Design review of a minibinder against the Streptomyces mobaraensis transglutaminase-activating metalloprotease inhibitor

The binder covers a patch of strands and flanking loops on the transglutaminase-activating metalloprotease inhibitor of Streptomyces mobaraensis. Much of this surface is alanine, valine, threonine and glycine, with glutamate and arginine supplying charge.

Target sequence: SLYAPSALVLTVGQGDKAASAGVQRAVTLNCMPKPSGTHPDARGACDQLRAASGNFAEITKIKSGTACTKEWNPFVVTAEGVWEGQRVKYEHTFANPCEMKAGKGTVFEF

Starting minibinder, 93 residues: MILTLKDNNGKIVTVDFKNPLKLESRDVKLSEDTTIWIIAAGNNGLKLIFIEGDKAQSAQQVNDIKDLKVGDVFRFEAEDETVDLTVLSVKFN

Backbone model:
């Protein structure tokens, strides 16, 4: 039998929007039938996505009380592909590297 | 990169990914009801996603675009059929 694919391209770039930012890093991630791709921790990334039911906003959410500077030095992360057969186009902008460190999770750690 | 592919019905499609600093994708219609969605991660690889109707049925990937060679076949399986895409040419620049 066939499984609905979970197959993504993930990027990190410096800039406030994906349309204007240059891609600094990119990986492929496949979560079905098993974790694979160029992501350095494909299993961990797939586990995090599965725990969030594919909701990237839950992954990039920064916990209340995080102590970061107010510097505006934005980094943008993107996910494009499919999750359990459904198209995904996700973009999130972190205000600075401190916030990105707090919100990239395992999924955007590459 | 300019990638030319042929499906198992002889249809030839060409896609051009011009900016290696951006994520680019192309929807390539193979028939009225089928599409291959090709997503380029700059120099880091490709995802090829077979869509029938409004649902993705299978996916293939290339982890390093320099591994693409003329004659490579991407096989996509759906419930009732198999689609093969054969690489006819690859140009890097």
């Amino acid at each position: 039998s066939l499984y609905a694919p979970s197959a993504l391209v993930l990027t990190v770039g410096q800039g406030d929007k994906a349309a204007s930012a240059g891609v600094q890093r990119a990986v492929t991630l496949n979560c079905m039938p098993k974790p694979s791709g160029t992501h350095p921790d494909a299993r961990g990334a797939c586990d995090q996505l599965r725990a969030a039911s594919g909701n990237f906003a839950e992954i990039t959410k920064i916990k209340s009380g995080t102590a970061c500077t107010k510097e505006w030095n934005p980094f943008v992360v993107t996910a494009e592909g499919v999750w359990e057969g459904q198209r995904v186009k996700y973009e999130h902008t972190f205000a600075n590297p401190c916030e990105m460190k707090a919100g990239k999770g395992t999924v955007f750690e590459f | 990169m300019i990638l030319t592919l042929k499906d198992n019905n002889g249809k030839i499609v060409t896609v051009d990914f011009k900016n290696p600093l951006k994520l680019e994708s192309r929807d390539v219609k193979l028939s009225e009801d089928t599409t291959i969605w090709i997503i380029a991660a700059g120099n880091n690889g490709l995802k090829l996603i077979f869509i029938e109707g409004d649902k993705a049925q299978s996916a293939q990937q290339v982890n390093d675009i320099k591994d693409l060679k003329v004659g490579d076949v991407f096989r996509f399986e759906a419930e009732d059929e198999t689609v093969d895409l054969t690489v006819l040419s690859v140009k890097f620049n």

All structures and outcomes here come from computed predictions, not from measurements.

In the starting model, binder L23, I39 and K47 gather around target V9, while binder W37 and I49 cover target G81 and V82. Binder S25 hydrogen bonds to target E80, and binder D27 forms a salt bridge with target R87. Each mutant is made from the running best, initially this design, and compared with it.

Following K47L+I49K, predicted affinity probably decreases. These strand residues originally rest against target A7 to V9, T28, G81 and V82, and the mutant cannot be placed reliably. A lysine over V82 may be costly, but the two effects cannot be separated.

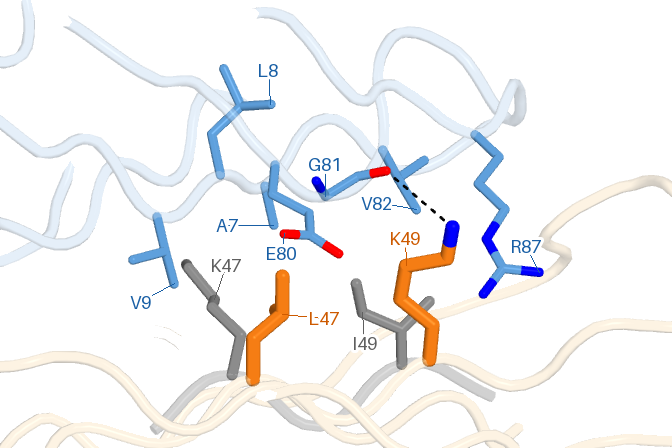
K47L+I49K near target V9, G81 and V82, with old side chains gray, new ones orange and target residues blue. Only one of the repeated predictions is pictured each time, with dashes for its possible hydrogen bonds; the discussion ignores those that don't recur across predictions.

Carrying Q61M, the modelled complex appears less stable than the running best. The glutamine, on a strand, only grazes target T28, N30, S36 and G37. No dependable pose emerges for methionine, so the contacts leave the loss unexplained.

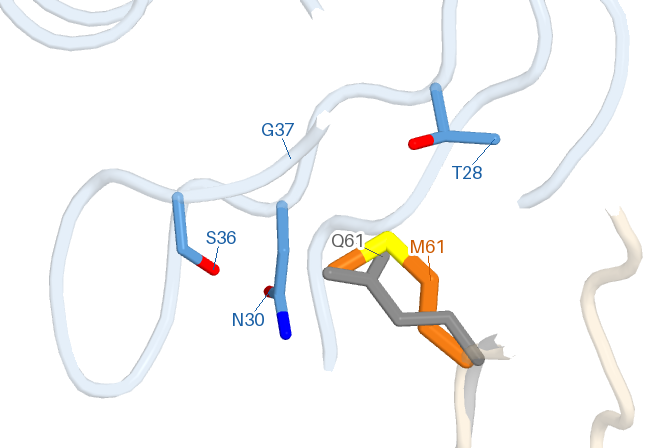
Q61M beside target T28, N30, S36 and G37.

The S58I mutant is predicted to bind more weakly than the running best. The strand serine just reaches target P5, and with isoleucine the binder's placement becomes uncertain. There may be little room for a larger side chain.

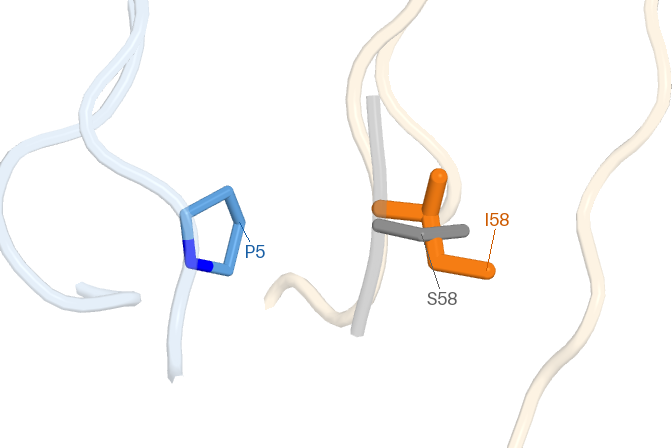
S58I beside target P5.

S58L+A78I is computed to be unfavorable for binding, with no reliable pose. Binder A78, on another strand, has no lasting target contact. Crowding near target P5 would fit both replacements of S58, although A78I may contribute.

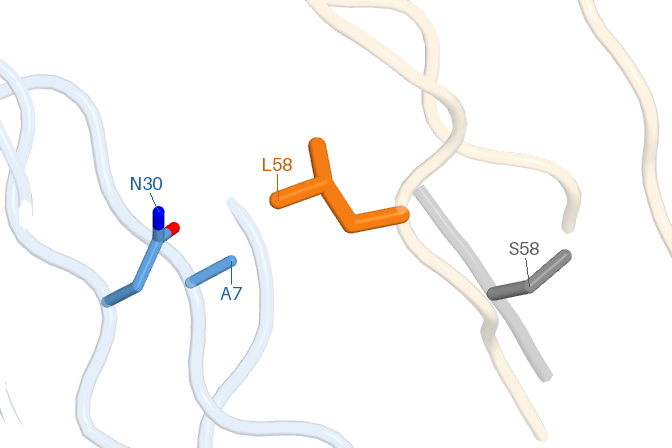
S58L with target A7 and N30, the old binder overlaid on the new pose.

Predicted affinity following I49L probably decreases. Isoleucine lies against target G81 and V82, whereas the leucine mutant has no well-defined placement. Both are hydrophobic and equal in size, and the cause is unclear.

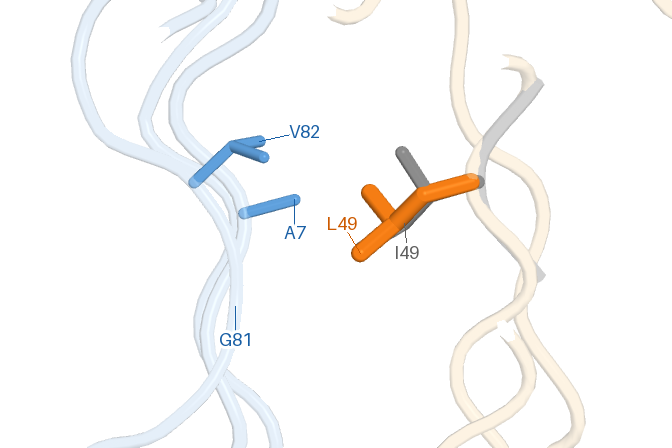
I49L near target A7, G81 and V82.

With A56W, the modelled complex appears less stable. This loop alanine nestles among target P5, V82 and G85 and shares a backbone hydrogen bond with G85. Tryptophan yields no trustworthy pose, plausibly because its ring prevents so close an approach.

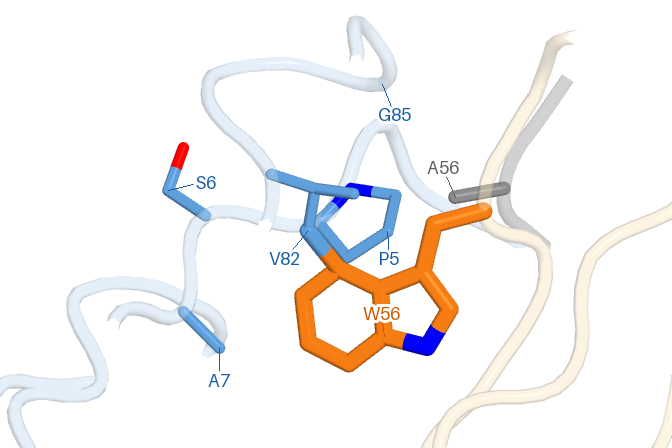
A56W among target P5, V82 and G85.

The I51H mutant and the running best are expected to bind about equally. The strand isoleucine only brushes target R87, while histidine hydrogen bonds to it. Losses elsewhere may offset this: binder N44 gives up its bond to the target A26 backbone, and binder K47 leaves target L8. The change is not kept.

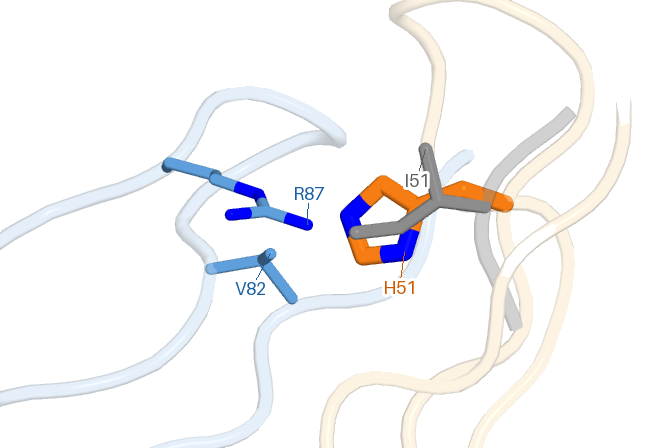
I51H beside target V82 and R87.

N44Q is predicted to be neutral for binding. The longer amide, on a strand, still touches target A26 but trades the bond to its backbone for one to target T38. Binder Q57 and Q61 gain contacts with target S1 and T28 respectively, while binder N63 loses target T38. The starting design stays.

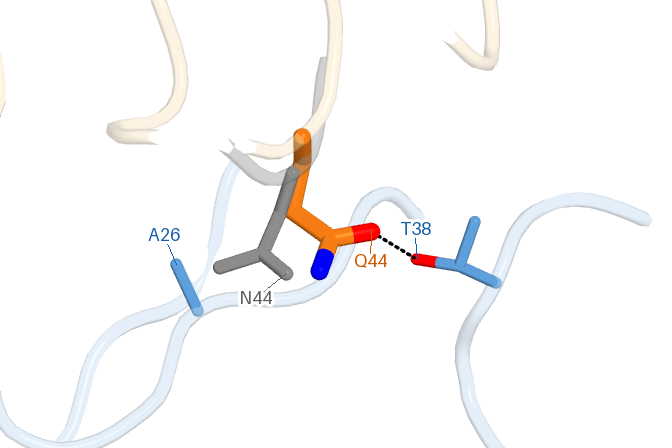
N44Q with target A26 and T38.

Following L23E, predicted affinity decreases. The loop leucine sits against target V9, T11 and E80, and the mutant cannot be positioned with confidence. Glutamate likely sacrifices nonpolar packing and brings a repelling charge toward E80.

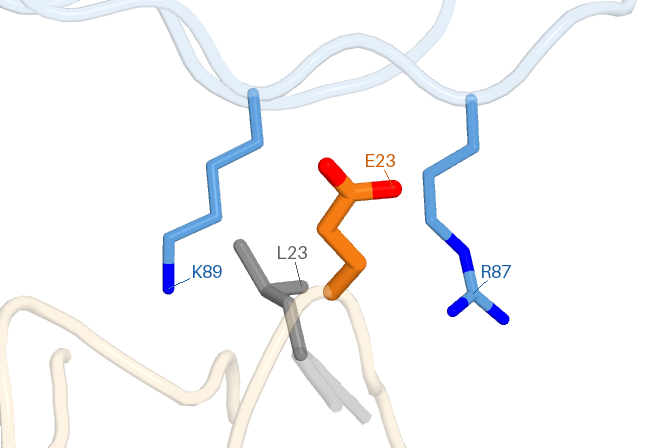
L23E with target R87 and K89, the old binder overlaid on the new pose.

Carrying G45P, the modelled complex appears more stable than the running best. Glycine makes no steady contact from this strand position, whereas proline rests on target A26 and T28. Binder Q61 also settles onto target T28. The added packing seems to outweigh the lost bond from binder N44 to the target A26 backbone. G45P is carried forward.

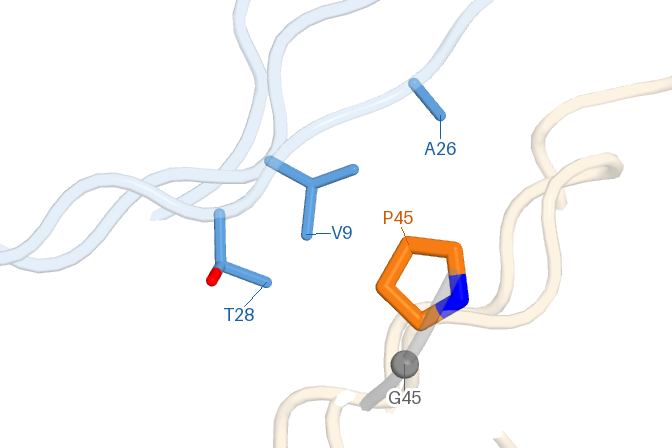
G45P near target V9, A26 and T28.

The D33T+K47L mutant is predicted to bind far tighter than the running best. Leucine keeps the lysine's packing against target A7, L8 and V9 but gives up target T28 and a hydrogen bond to target N30, and binder P45 gains target V27. Loop position 33 has no stable target contact before or after. Taking a charge off a nonpolar patch is a plausible cause, which would implicate I49K in the earlier pairing, but no mutant isolates K47L. Both changes are kept.

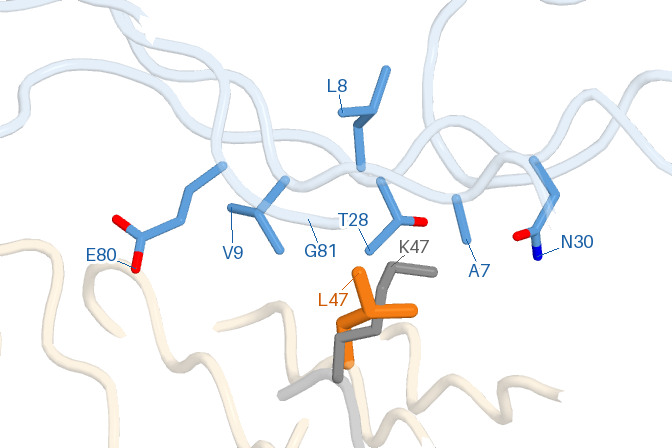
K47L over target A7, L8 and V9, with T28 and N30 nearby.

K22W is computed to be unfavorable for binding. The loop lysine bonds to the backbone of target A19 and lies along A19 and S20, while tryptophan finds no steady partner. The loop seems to shift: binder L21 and L23 gain packing, but the backbone bond from L21 to target V23 disappears, and binder L23 and S25 both lose target E80.

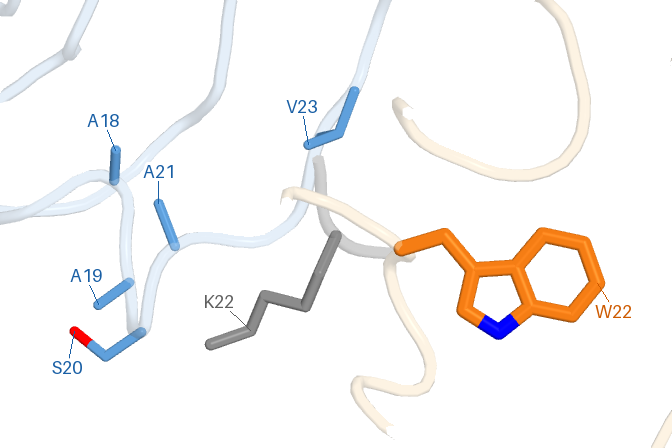
K22W beside target A19, S20 and V23.

Predicted affinity following I49L+Q60E is maintained. Leucine covers target G81 and V82 as isoleucine does, and strand position 60 stays out of steady contact. Binder K22 gains bonds to the target backbone, while binder L23 and W37 lose target T11 and K89 respectively. Leucine seems tolerable in this setting, but neither change is kept.

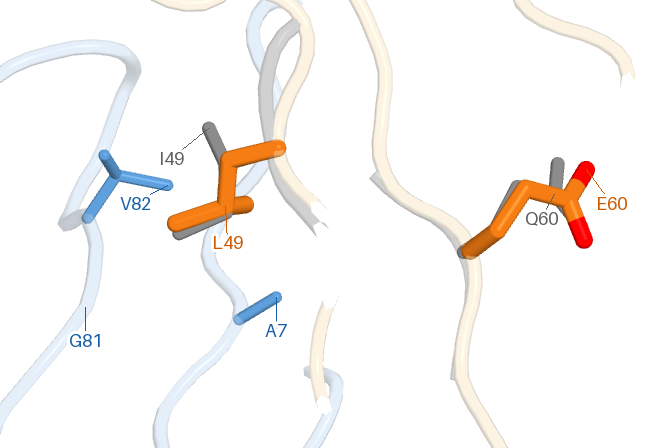
I49L+Q60E with target A7, G81 and V82.

With Q61M+N63D, the modelled complex appears slightly more stable. Binder Q61, by now hydrogen bonded to target T28 and N30, gives way to a methionine lying across target A7, T28, L29 and N30. In the binder's loop, D63 retains contact with target T38 and adds a bond to T28, perhaps replacing the glutamine's. Since Q61M alone fares worse in the starting design, its effect may depend on N63D or on the intervening changes. Both are carried forward.

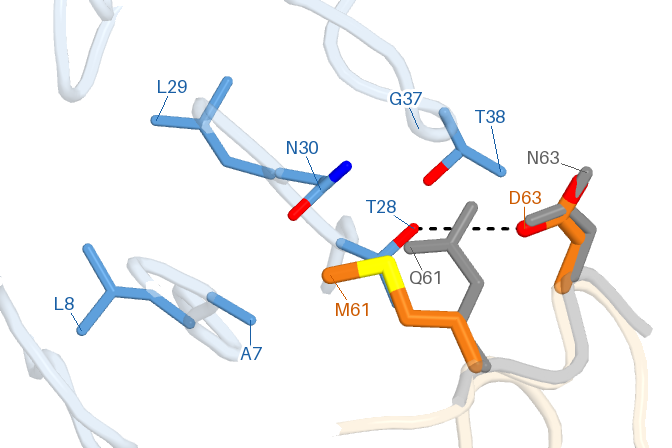
Q61M+N63D near target T28, L29, N30 and T38.

The P45L mutant is expected to bind tighter than the running best. Proline presses on target A26 and T28, yet leucine only skims T28, so its own contacts do not explain the gain. Binder N44 regains its bond to the target A26 backbone and meets target V27, binder L23 gains target V9, and binder L47 leaves target A7, L8 and V9. Removing proline's backbone constraint may let the strand rearrange. P45L is kept.

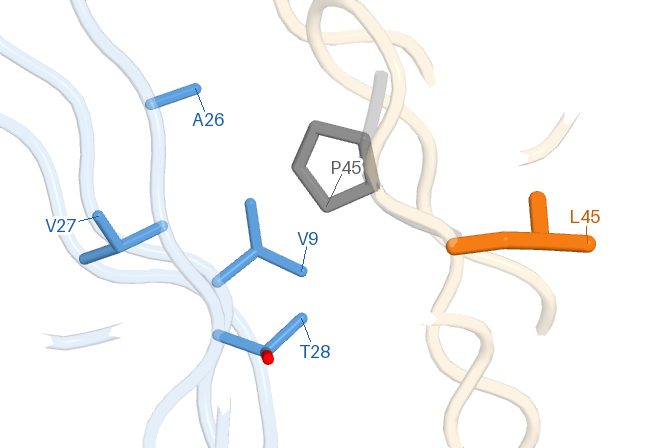
P45L beside target A26, V27 and T28.

L21E+N44Q is predicted to be neutral for binding. Loop position 21 loses its backbone bond to target V23, while glutamine at 44 preserves the bonds to target A26 and T38 and moves its packing from V27 and T28 to T38. Binder K22 swaps a hydrogen bond for packing, binder Q57 bonds to target S1, and binder L23 loses target V9 and T11. These exchanges apparently cancel, and neither change is kept.

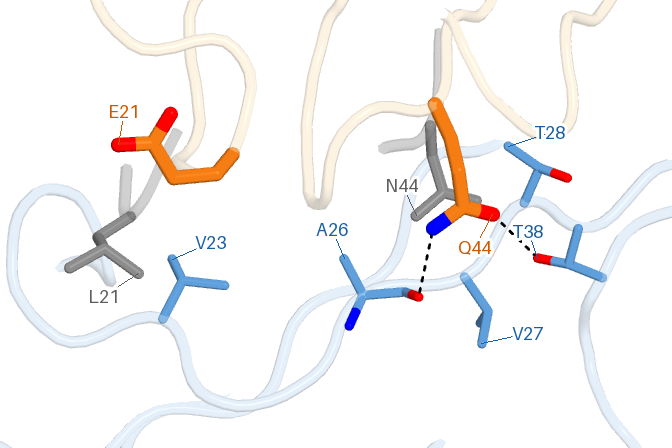
L21E+N44Q with target V23, A26 and T38.

The overall best is the starting design plus D33T+G45L+K47L+Q61M+N63D. It has a confidently modelled interface and is predicted to bind far better than the start.

Final sequence: MILTLKDNNGKIVTVDFKNPLKLESRDVKLSETTTIWIIAAGNNLLLLIFIEGDKAQSAQMVDDIKDLKVGDVFRFEAEDETVDLTVLSVKFN

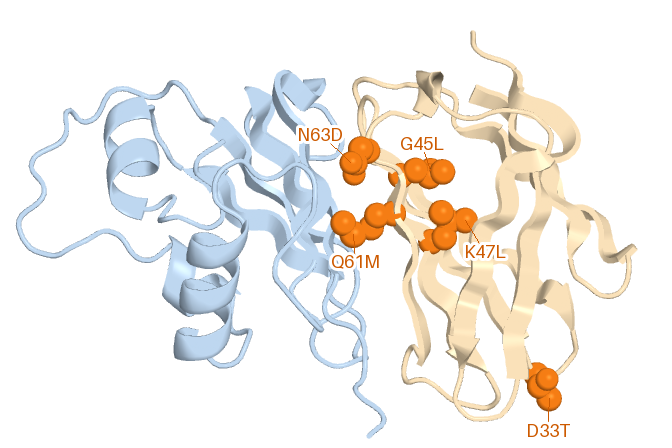
The final complex, with the target pale blue, the binder pale orange and side chains that differ from the start as orange spheres.

The predictions favor nonpolar cover over target A7 to V9, G81 and V82. In the final model, binder L46 and L48 take over that job from positions 47 and 49, suggesting that the strand slips by one residue, so L45 and L47 may act indirectly. Hydrophobic L23 and I39 on the binder also cover target V9, aromatic W37 and F50 lie against target R87, and M61, introduced with D63, spans target T28 to N30.

Around that center, the favored design keeps polar partners: binder K22 for the backbone of target A19 and A21, binder S25 for target E80, binder D27 for target R87, and an amide at binder position 44 for target A26 and T38. The predictions favor small residues at binder positions 56 and 58, and they argue against glutamate at 23, tryptophan at 22 and, less certainly, lysine at 49.